Reading the interface of a minibinder, mutation by mutation

An arginine on a loop, with a tyrosine right beside it, was the most distinctive feature of this site. It belonged to our target, an ABC transporter substrate-binding protein from Paenibacillus, and the designs facing it were 64-residue minibinders. Every structure and outcome here was a computer's prediction, and none was measured at the bench.

The target: MEFPEKSESAVARYKEKIADAKEKLSQATKGETVAVIRLNVGDNSMALFGIKNRYTGNIYRDMGLTPHPFARDMTDYHAIISKEKLPELDADHIIIFPSNGSWSAEENKEAEQLLDSPLWKSLPAVQKGQVYKAERTHWQSGAIPANMKKIDDLLQWFVK

The starting binder: QPYRPNFGRYEIMPDEMDVFKEFLRDDLGITDPTAFLNSLDDDTFFKYFYLYNFGLGIEDLDAL

A model of the two together, with the target as the first chain:
Amino acid sequence: MEFPEKSESAVARYKEKIADAKEKLSQATKGETVAVIRLNVGDNSMALFGIKNRYTGNIYRDMGLTPHPFARDMTDYHAIISKEKLPELDADHIIIFPSNGSWSAEENKEAEQLLDSPLWKSLPAVQKGQVYKAERTHWQSGAIPANMKKIDDLLQWFVK
Amino acid sequence: QPYRPNFGRYEIMPDEMDVFKEFLRDDLGITDPTAFLNSLDDDTFFKYFYLYNFGLGIEDLDAL
Repeated sequence: MEFPEKSESAVARYKEKIADAKEKLSQATKGETVAVIRLNVGDNSMALFGIKNRYTGNIYRDMGLTPHPFARDMTDYHAIISKEKLPELDADHIIIFPSNGSWSAEENKEAEQLLDSPLWKSLPAVQKGQVYKAERTHWQSGAIPANMKKIDDLLQWFVK
Repeated sequence: QPYRPNFGRYEIMPDEMDVFKEFLRDDLGITDPTAFLNSLDDDTFFKYFYLYNFGLGIEDLDAL
């Protein structure tokens, strides 16, 4: 009895938080595209997240953000972006998180060199300063508390 | 009717496992989450995942 009430309450708080944020995020972004990228440690690659997954699907479906066409048309939950495709990732905004630890973690230093490359710097979001460093602990999670923290991040980044 | 999540639709993705283990360590105080999870039957495993997914504490486990 008590446990189902707590779960329902968590869902209700999350839905209320979405409703409060959706209009603000829609007004602030006005159809500008947002891409979510993971910087993969080890093989020093970037993966784009699609829209059919529990990590990022809700930011588009429920929170009013517009996916880049590559994410919109993706069938898998994420896909590696090749160097040949990266220049085509012309999203207005990029959210990026590392595959391991936090941004301060030593193991991420080599992979972060990709963010210094001329190819990365040529992207419209990078040139506009519209790249947001997100933390893995709640962006690589579909849990209700993680999704609520994503809303806090989005409001901080987009609503001023 | 009480809300019961469909765990088939909430399957843990491979790259989410580390975040789940961090929850077990940091929020529930389980110092070796890998060994702990390996010791569990499937029903108990999914009870801990439920705690993680809804942000619940160890005190809620007995109600599952």

The site took in the target's R54 and Y55, the stretch from R136 to P145, and the N-terminal segment around F3. Each candidate was built on the best design so far, the baseline, and compared with it. Mutations always refer to the binder, and the partners a residue touched are the target's.

Candidate 1 was Y10H/E16R. Y10 had no steady partner, while E16, in helix 1, formed a salt bridge with R54, hydrogen-bonded to Y55 and the G142 backbone, and rested against S141. Should the binder carry both, its affinity was predicted to fall sharply. No reliable pose emerged, plausibly because arginine now faced arginine.

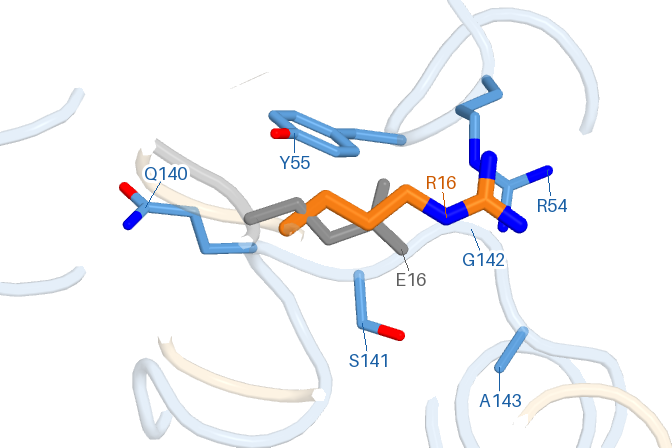
E16R overlaid on the baseline pose near R54 and Y55, with the old side chain gray, the new one orange and target residues blue. These views use one predicted model apiece and draw its polar contacts as dashes; a bond that most other predictions lack is treated as absent in the text.

Candidate 2, E16D/E22R, changed that glutamate and another in helix 1, which paired with R136. For this variant, predicted binding strength shrank greatly. The binder could not be placed with confidence; shortening one acid and reversing the other's charge may have disturbed both arginine pairings.

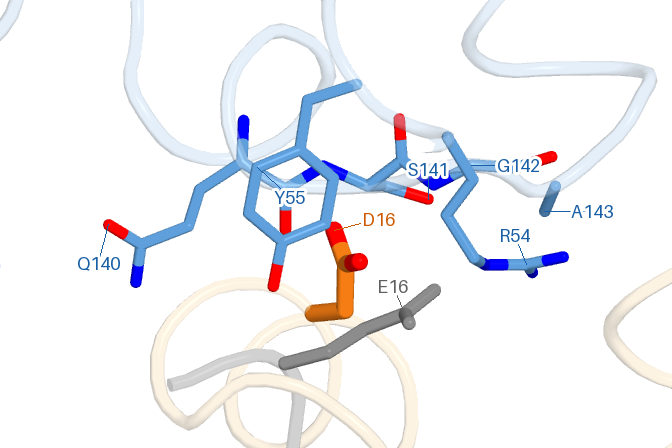
E16D overlaid near R54, Y55 and G142.

Candidate 3, D15V, replaced a helix 1 aspartate that paired with R38 and hydrogen-bonded to Y55, Y77 and Q140. When it was applied, binding was expected to persist about unchanged, and the baseline stayed. Valine merely leaned on Q140, but the binder's M13 gained contacts with F49, Y55 and Q140, perhaps compensating.

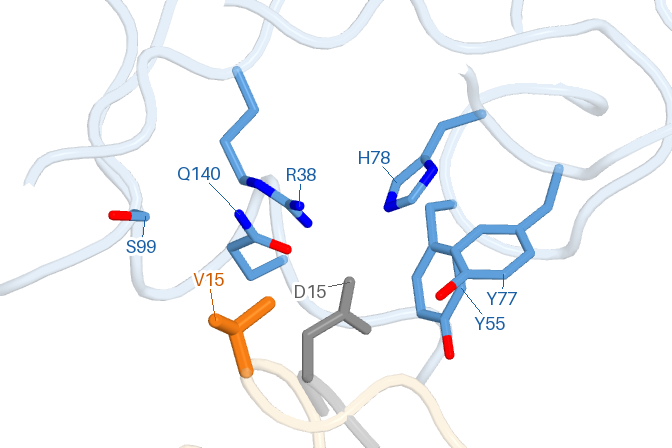
D15V beside R38, Y77 and Q140.

Candidate 4 was M13D/D62N. M13, in a loop, lay against R54, Y55 and Y77; D62, in helix 4, had no lasting contact. When we put these in, predicted affinity rose, and both were carried forward. D13 stayed against the tyrosines and hydrogen-bonded to Y55, which the binder's D15 released. That polar fit may have helped, though neither mutation was tried alone.

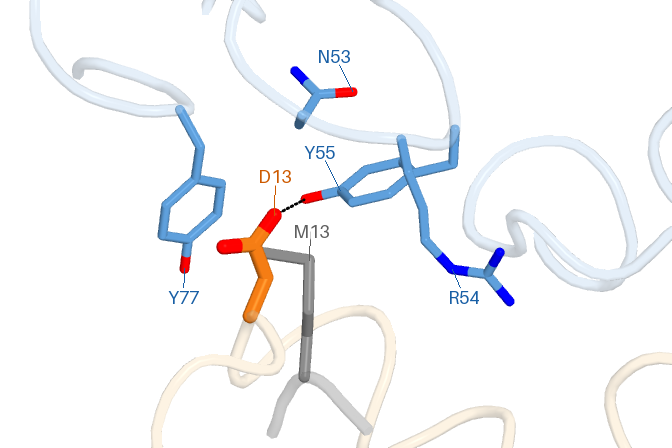
M13D beside R54, Y55 and Y77.

Candidate 5, D60K, changed a helix 4 aspartate that touched F3 and formed a salt bridge with K6. Against the baseline, predicted binding gave the baseline a large advantage. No dependable pose remained, probably because the new lysine and the target's K6 repelled each other.

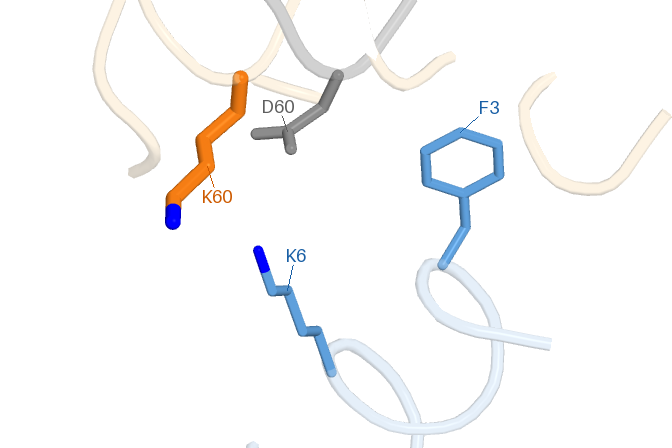
D60K beside F3 and K6.

Candidate 6 was E16L/L51I. E16 paired with R54, and L51, in helix 3, touched F3. Should the binder carry these, its affinity was expected to drop steeply. The pose became uncertain. Leucine can form neither a salt bridge nor a side-chain hydrogen bond, a likely cost, although isoleucine may have contributed.

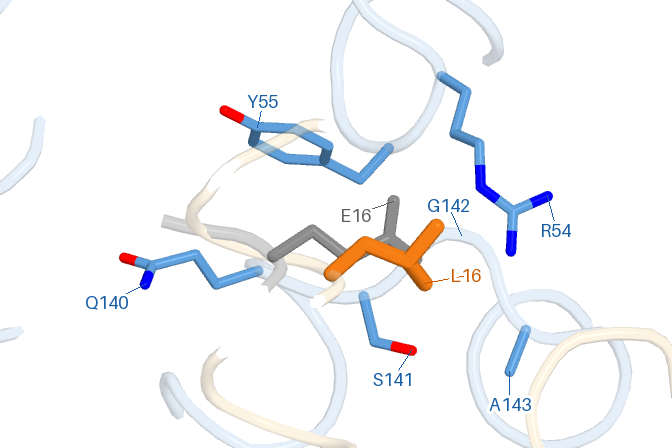
E16L overlaid near R54, Y55 and G142.

Candidate 7 was V19E/Y52A. V19, in helix 1, sat against Q140; Y52, in helix 3, hydrogen-bonded to S141 and covered A143. For this variant, computed binding strength shrank drastically. No convincing complex formed, perhaps because a charge replaced nonpolar packing, or because alanine could not do the tyrosine's work.

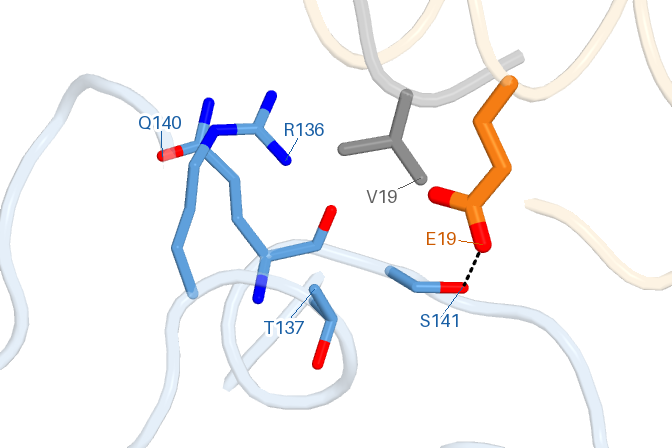
V19E beside Q140 and S141.

Candidate 8, F49W/D60E, enlarged a helix 3 phenylalanine lying against R54 and the aspartate facing F3 and K6. When it was applied, binding was predicted to weaken greatly. The binder shifted, W49 had no steady partner, and E60 only grazed K15. Either larger side chain may have spoiled the fit.

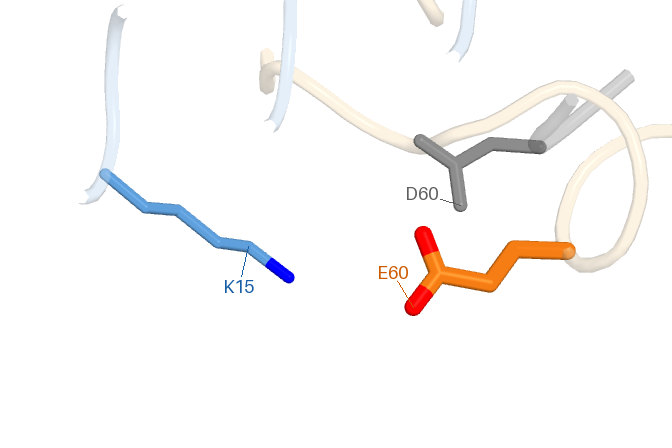
D60E near K15, with the old binder overlaid on the new pose.

Candidate 9 was N53Y/I58E. N53, in helix 3, hydrogen-bonded to R54 and, backbone to backbone, to I144; I58, in helix 4, had no regular partner. When we put these in, modelled affinity fell a long way. Y53 kept the backbone bond and lay along G142 to I144, but both it and the binder's E16 lost R54, a likely cause. E58 found no partner.

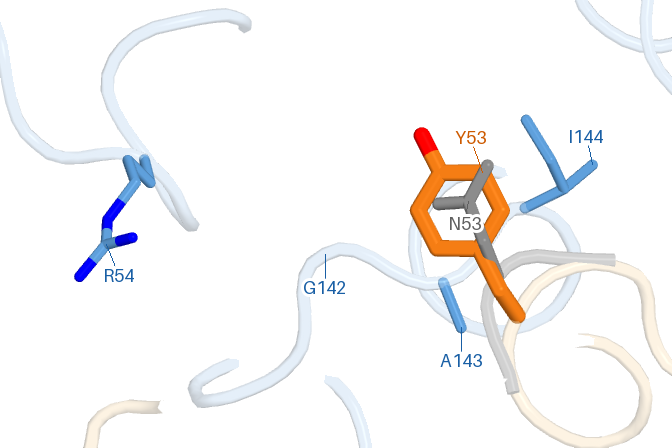
N53Y beside R54, G142, A143 and I144.

Candidate 10, D15E/E16L, altered the neighbouring acids that paired with R38 and R54 respectively. In predicted binding, the baseline came out far ahead. No trustworthy pose was found. Since position 15 had tolerated valine, I would suspect the leucine first.

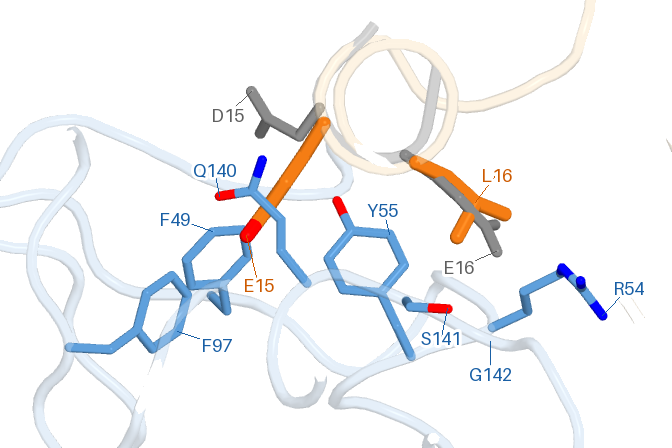
D15E/E16L overlaid near R54, Y55 and Q140.

Candidate 11, E16D/Y52H, changed the glutamate at R54 and the tyrosine at S141 and A143. Should the binder carry both, its affinity was predicted to fall heavily. The placement became unreliable, possibly because both shorter side chains struggled to reach their partners.

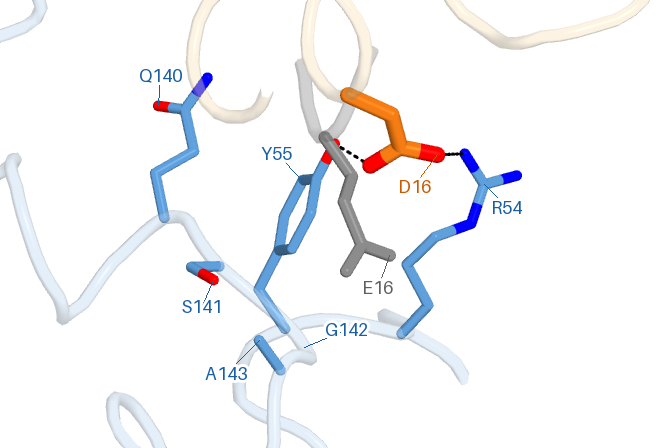
E16D beside R54, S141 and G142.

Candidate 12 was P5F/N53E. P5, in a loop, had no steady contact, and N53 bonded to R54 and the I144 backbone. For this variant, predicted binding strength grew, and it became the baseline. E53 kept the backbone bond and formed a salt bridge with R54, while F5 had no steady partner. The added charge pairing was the likelier reason, though it was not isolated.

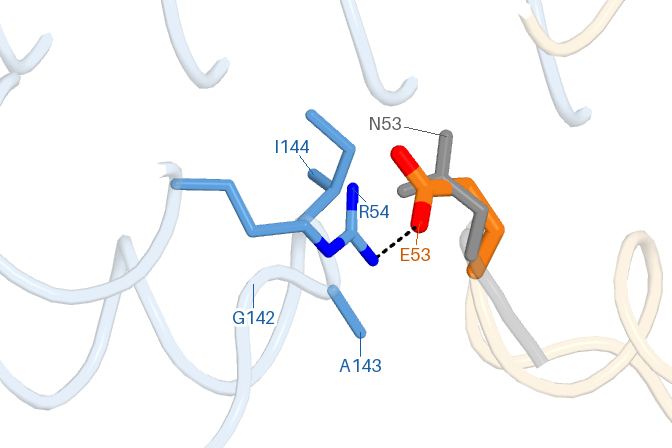
N53E beside R54 and I144.

Candidate 13 was Y52N/A63Y. Y52 held S141 and A143, while A63, in helix 4, just brushed M1 and E2. When these were applied, binding was expected to weaken severely. No clear pose survived. Losing the tyrosine ring may explain it, as may added bulk at 63.

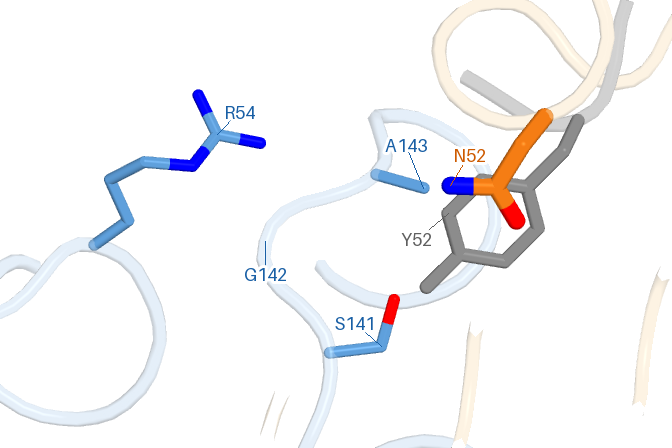
Y52N beside S141 and A143.

Candidate 14, V19N/E22Q, put amides in place of the valine on Q140 and the glutamate paired with R136. When we put them in, computed affinity fell steeply. The binder had no settled position, plausibly through loss of nonpolar packing, the charge pairing, or both.

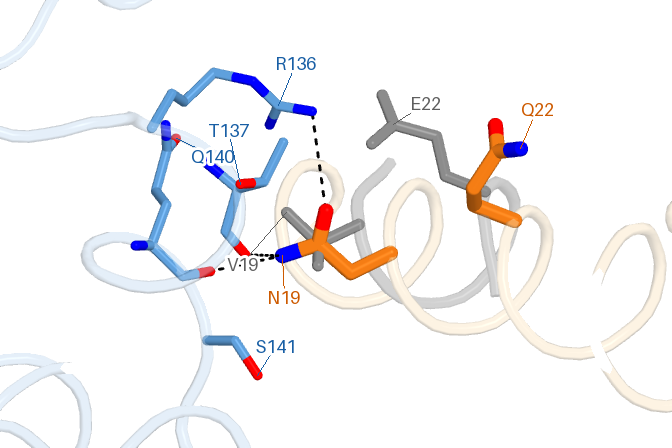
V19N/E22Q beside R136 and Q140.

Candidate 15 was E16D alone, at the glutamate touching R54, Y55, S141 and G142. Against the baseline, the predicted advantage went to the baseline. Aspartate kept the R54 salt bridge and G142 bond but lost Y55 and S141, even as the binder's D15 picked up Y55. Length, then, seemed to matter as well as charge.

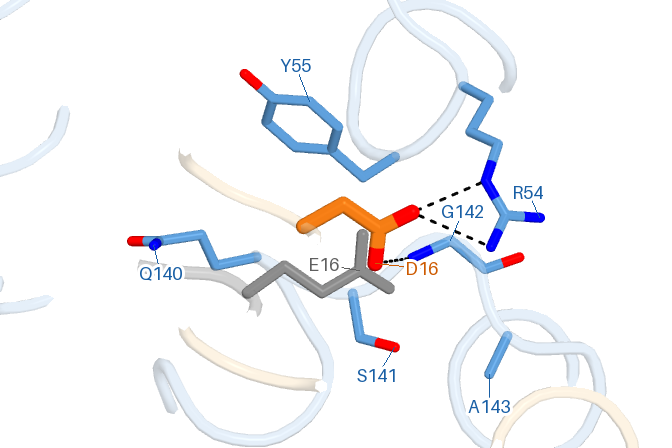
E16D beside R54, Y55, S141 and G142.

Candidate 16 was G55Y/A63F. G55, in a loop, lightly touched P145, and A63 skimmed M1 and E2. Should the binder carry these, its affinity was expected to fall sharply. No firm pose emerged. Such faint contacts explained little, though the rings may have been too bulky, or the loop may have needed glycine's flexibility.

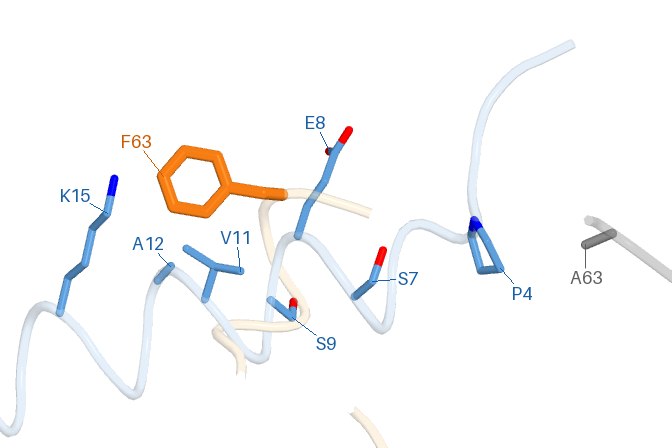
A63F overlaid near P4, S7, E8 and V11.

Candidate 17, D15G/E16L, removed the acids paired with R38 and R54. For this variant, predicted binding strength shrank greatly. The pose was unresolved, as with each earlier leucine at 16, and glycine may also have loosened the helix.

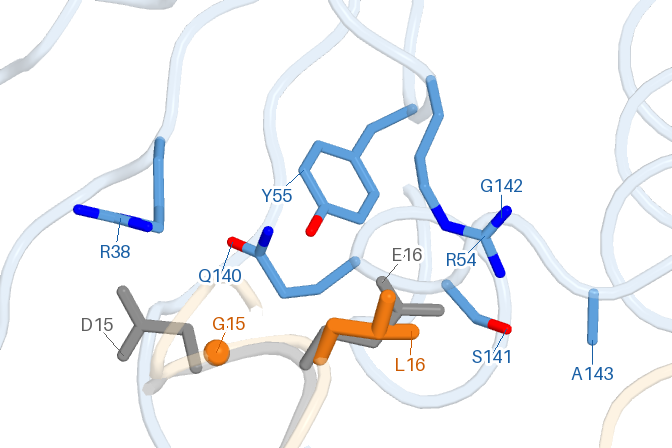
D15G/E16L overlaid near R38, R54 and Y55.

Candidate 18 was Y3F/E53Y. Y3, in a loop, rested on V11, and E53 paired with R54 and bonded to the I144 backbone. When these were applied, binding was predicted to weaken substantially. F3 of the binder lost V11, while Y53 kept the backbone bond and lay along G142 to I144. That packing apparently could not replace a polar link to R54.

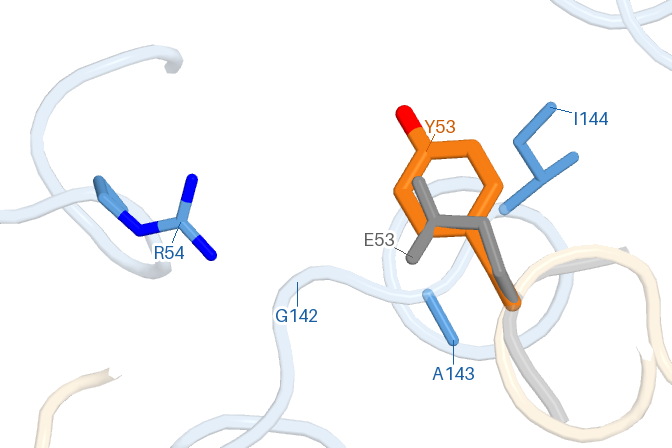
E53Y beside R54, G142, A143 and I144.

Candidate 19, D27T, changed a helix 1 aspartate with no steady target contact. When we put it in, predicted affinity rose, and it was kept. T27 had no partner either, but the binder's F5 now touched the target's F3, and its D43 touched M1. The benefit seemed indirect, and the contacts did not reveal how it arose.

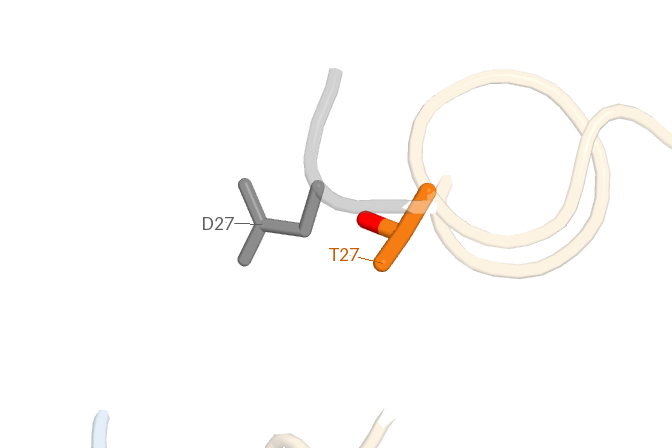
D27T, with no target residue close enough to draw.

That made candidate 19 the best overall. It carried P5F/M13D/D27T/N53E/D62N and was predicted to bind far better than the starting design, with a confidently modelled interface.

The final binder: QPYRFNFGRYEIDPDEMDVFKEFLRDTLGITDPTAFLNSLDDDTFFKYFYLYEFGLGIEDLNAL

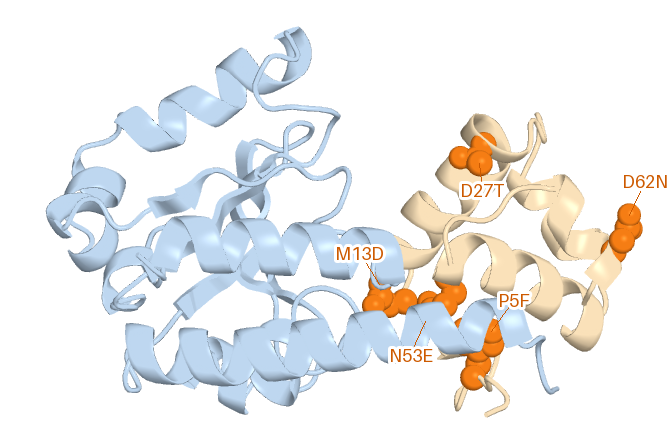
The final complex, with the target pale blue, the binder pale orange and the mutated side chains as orange spheres.

So what did this target want? The predictions favored acids around its R54: glutamate at binder position 16, long enough to reach Y55 too, and glutamate at 53, whose backbone also bonded to I144. They favored keeping E22 opposite R136, V19 against Q140, and Y52 at S141 and A143, although those were only changed in pairs. Aspartate suited position 13, by the target's tyrosines, while D15 paired with R38 but proved replaceable by valine. The binder's F46, Y50 and F54, never varied, supplied aromatic packing against the target's N-terminal segment.

The predictions went against lysine at 60, even though D60 was no longer among the final contacts, and against shortening E16. With the caution due to paired mutations, they also argued for avoiding positive charge at 16 or 22, leucine at 16, smaller residues at 52, tyrosine at 53, and large rings at 55 or 63.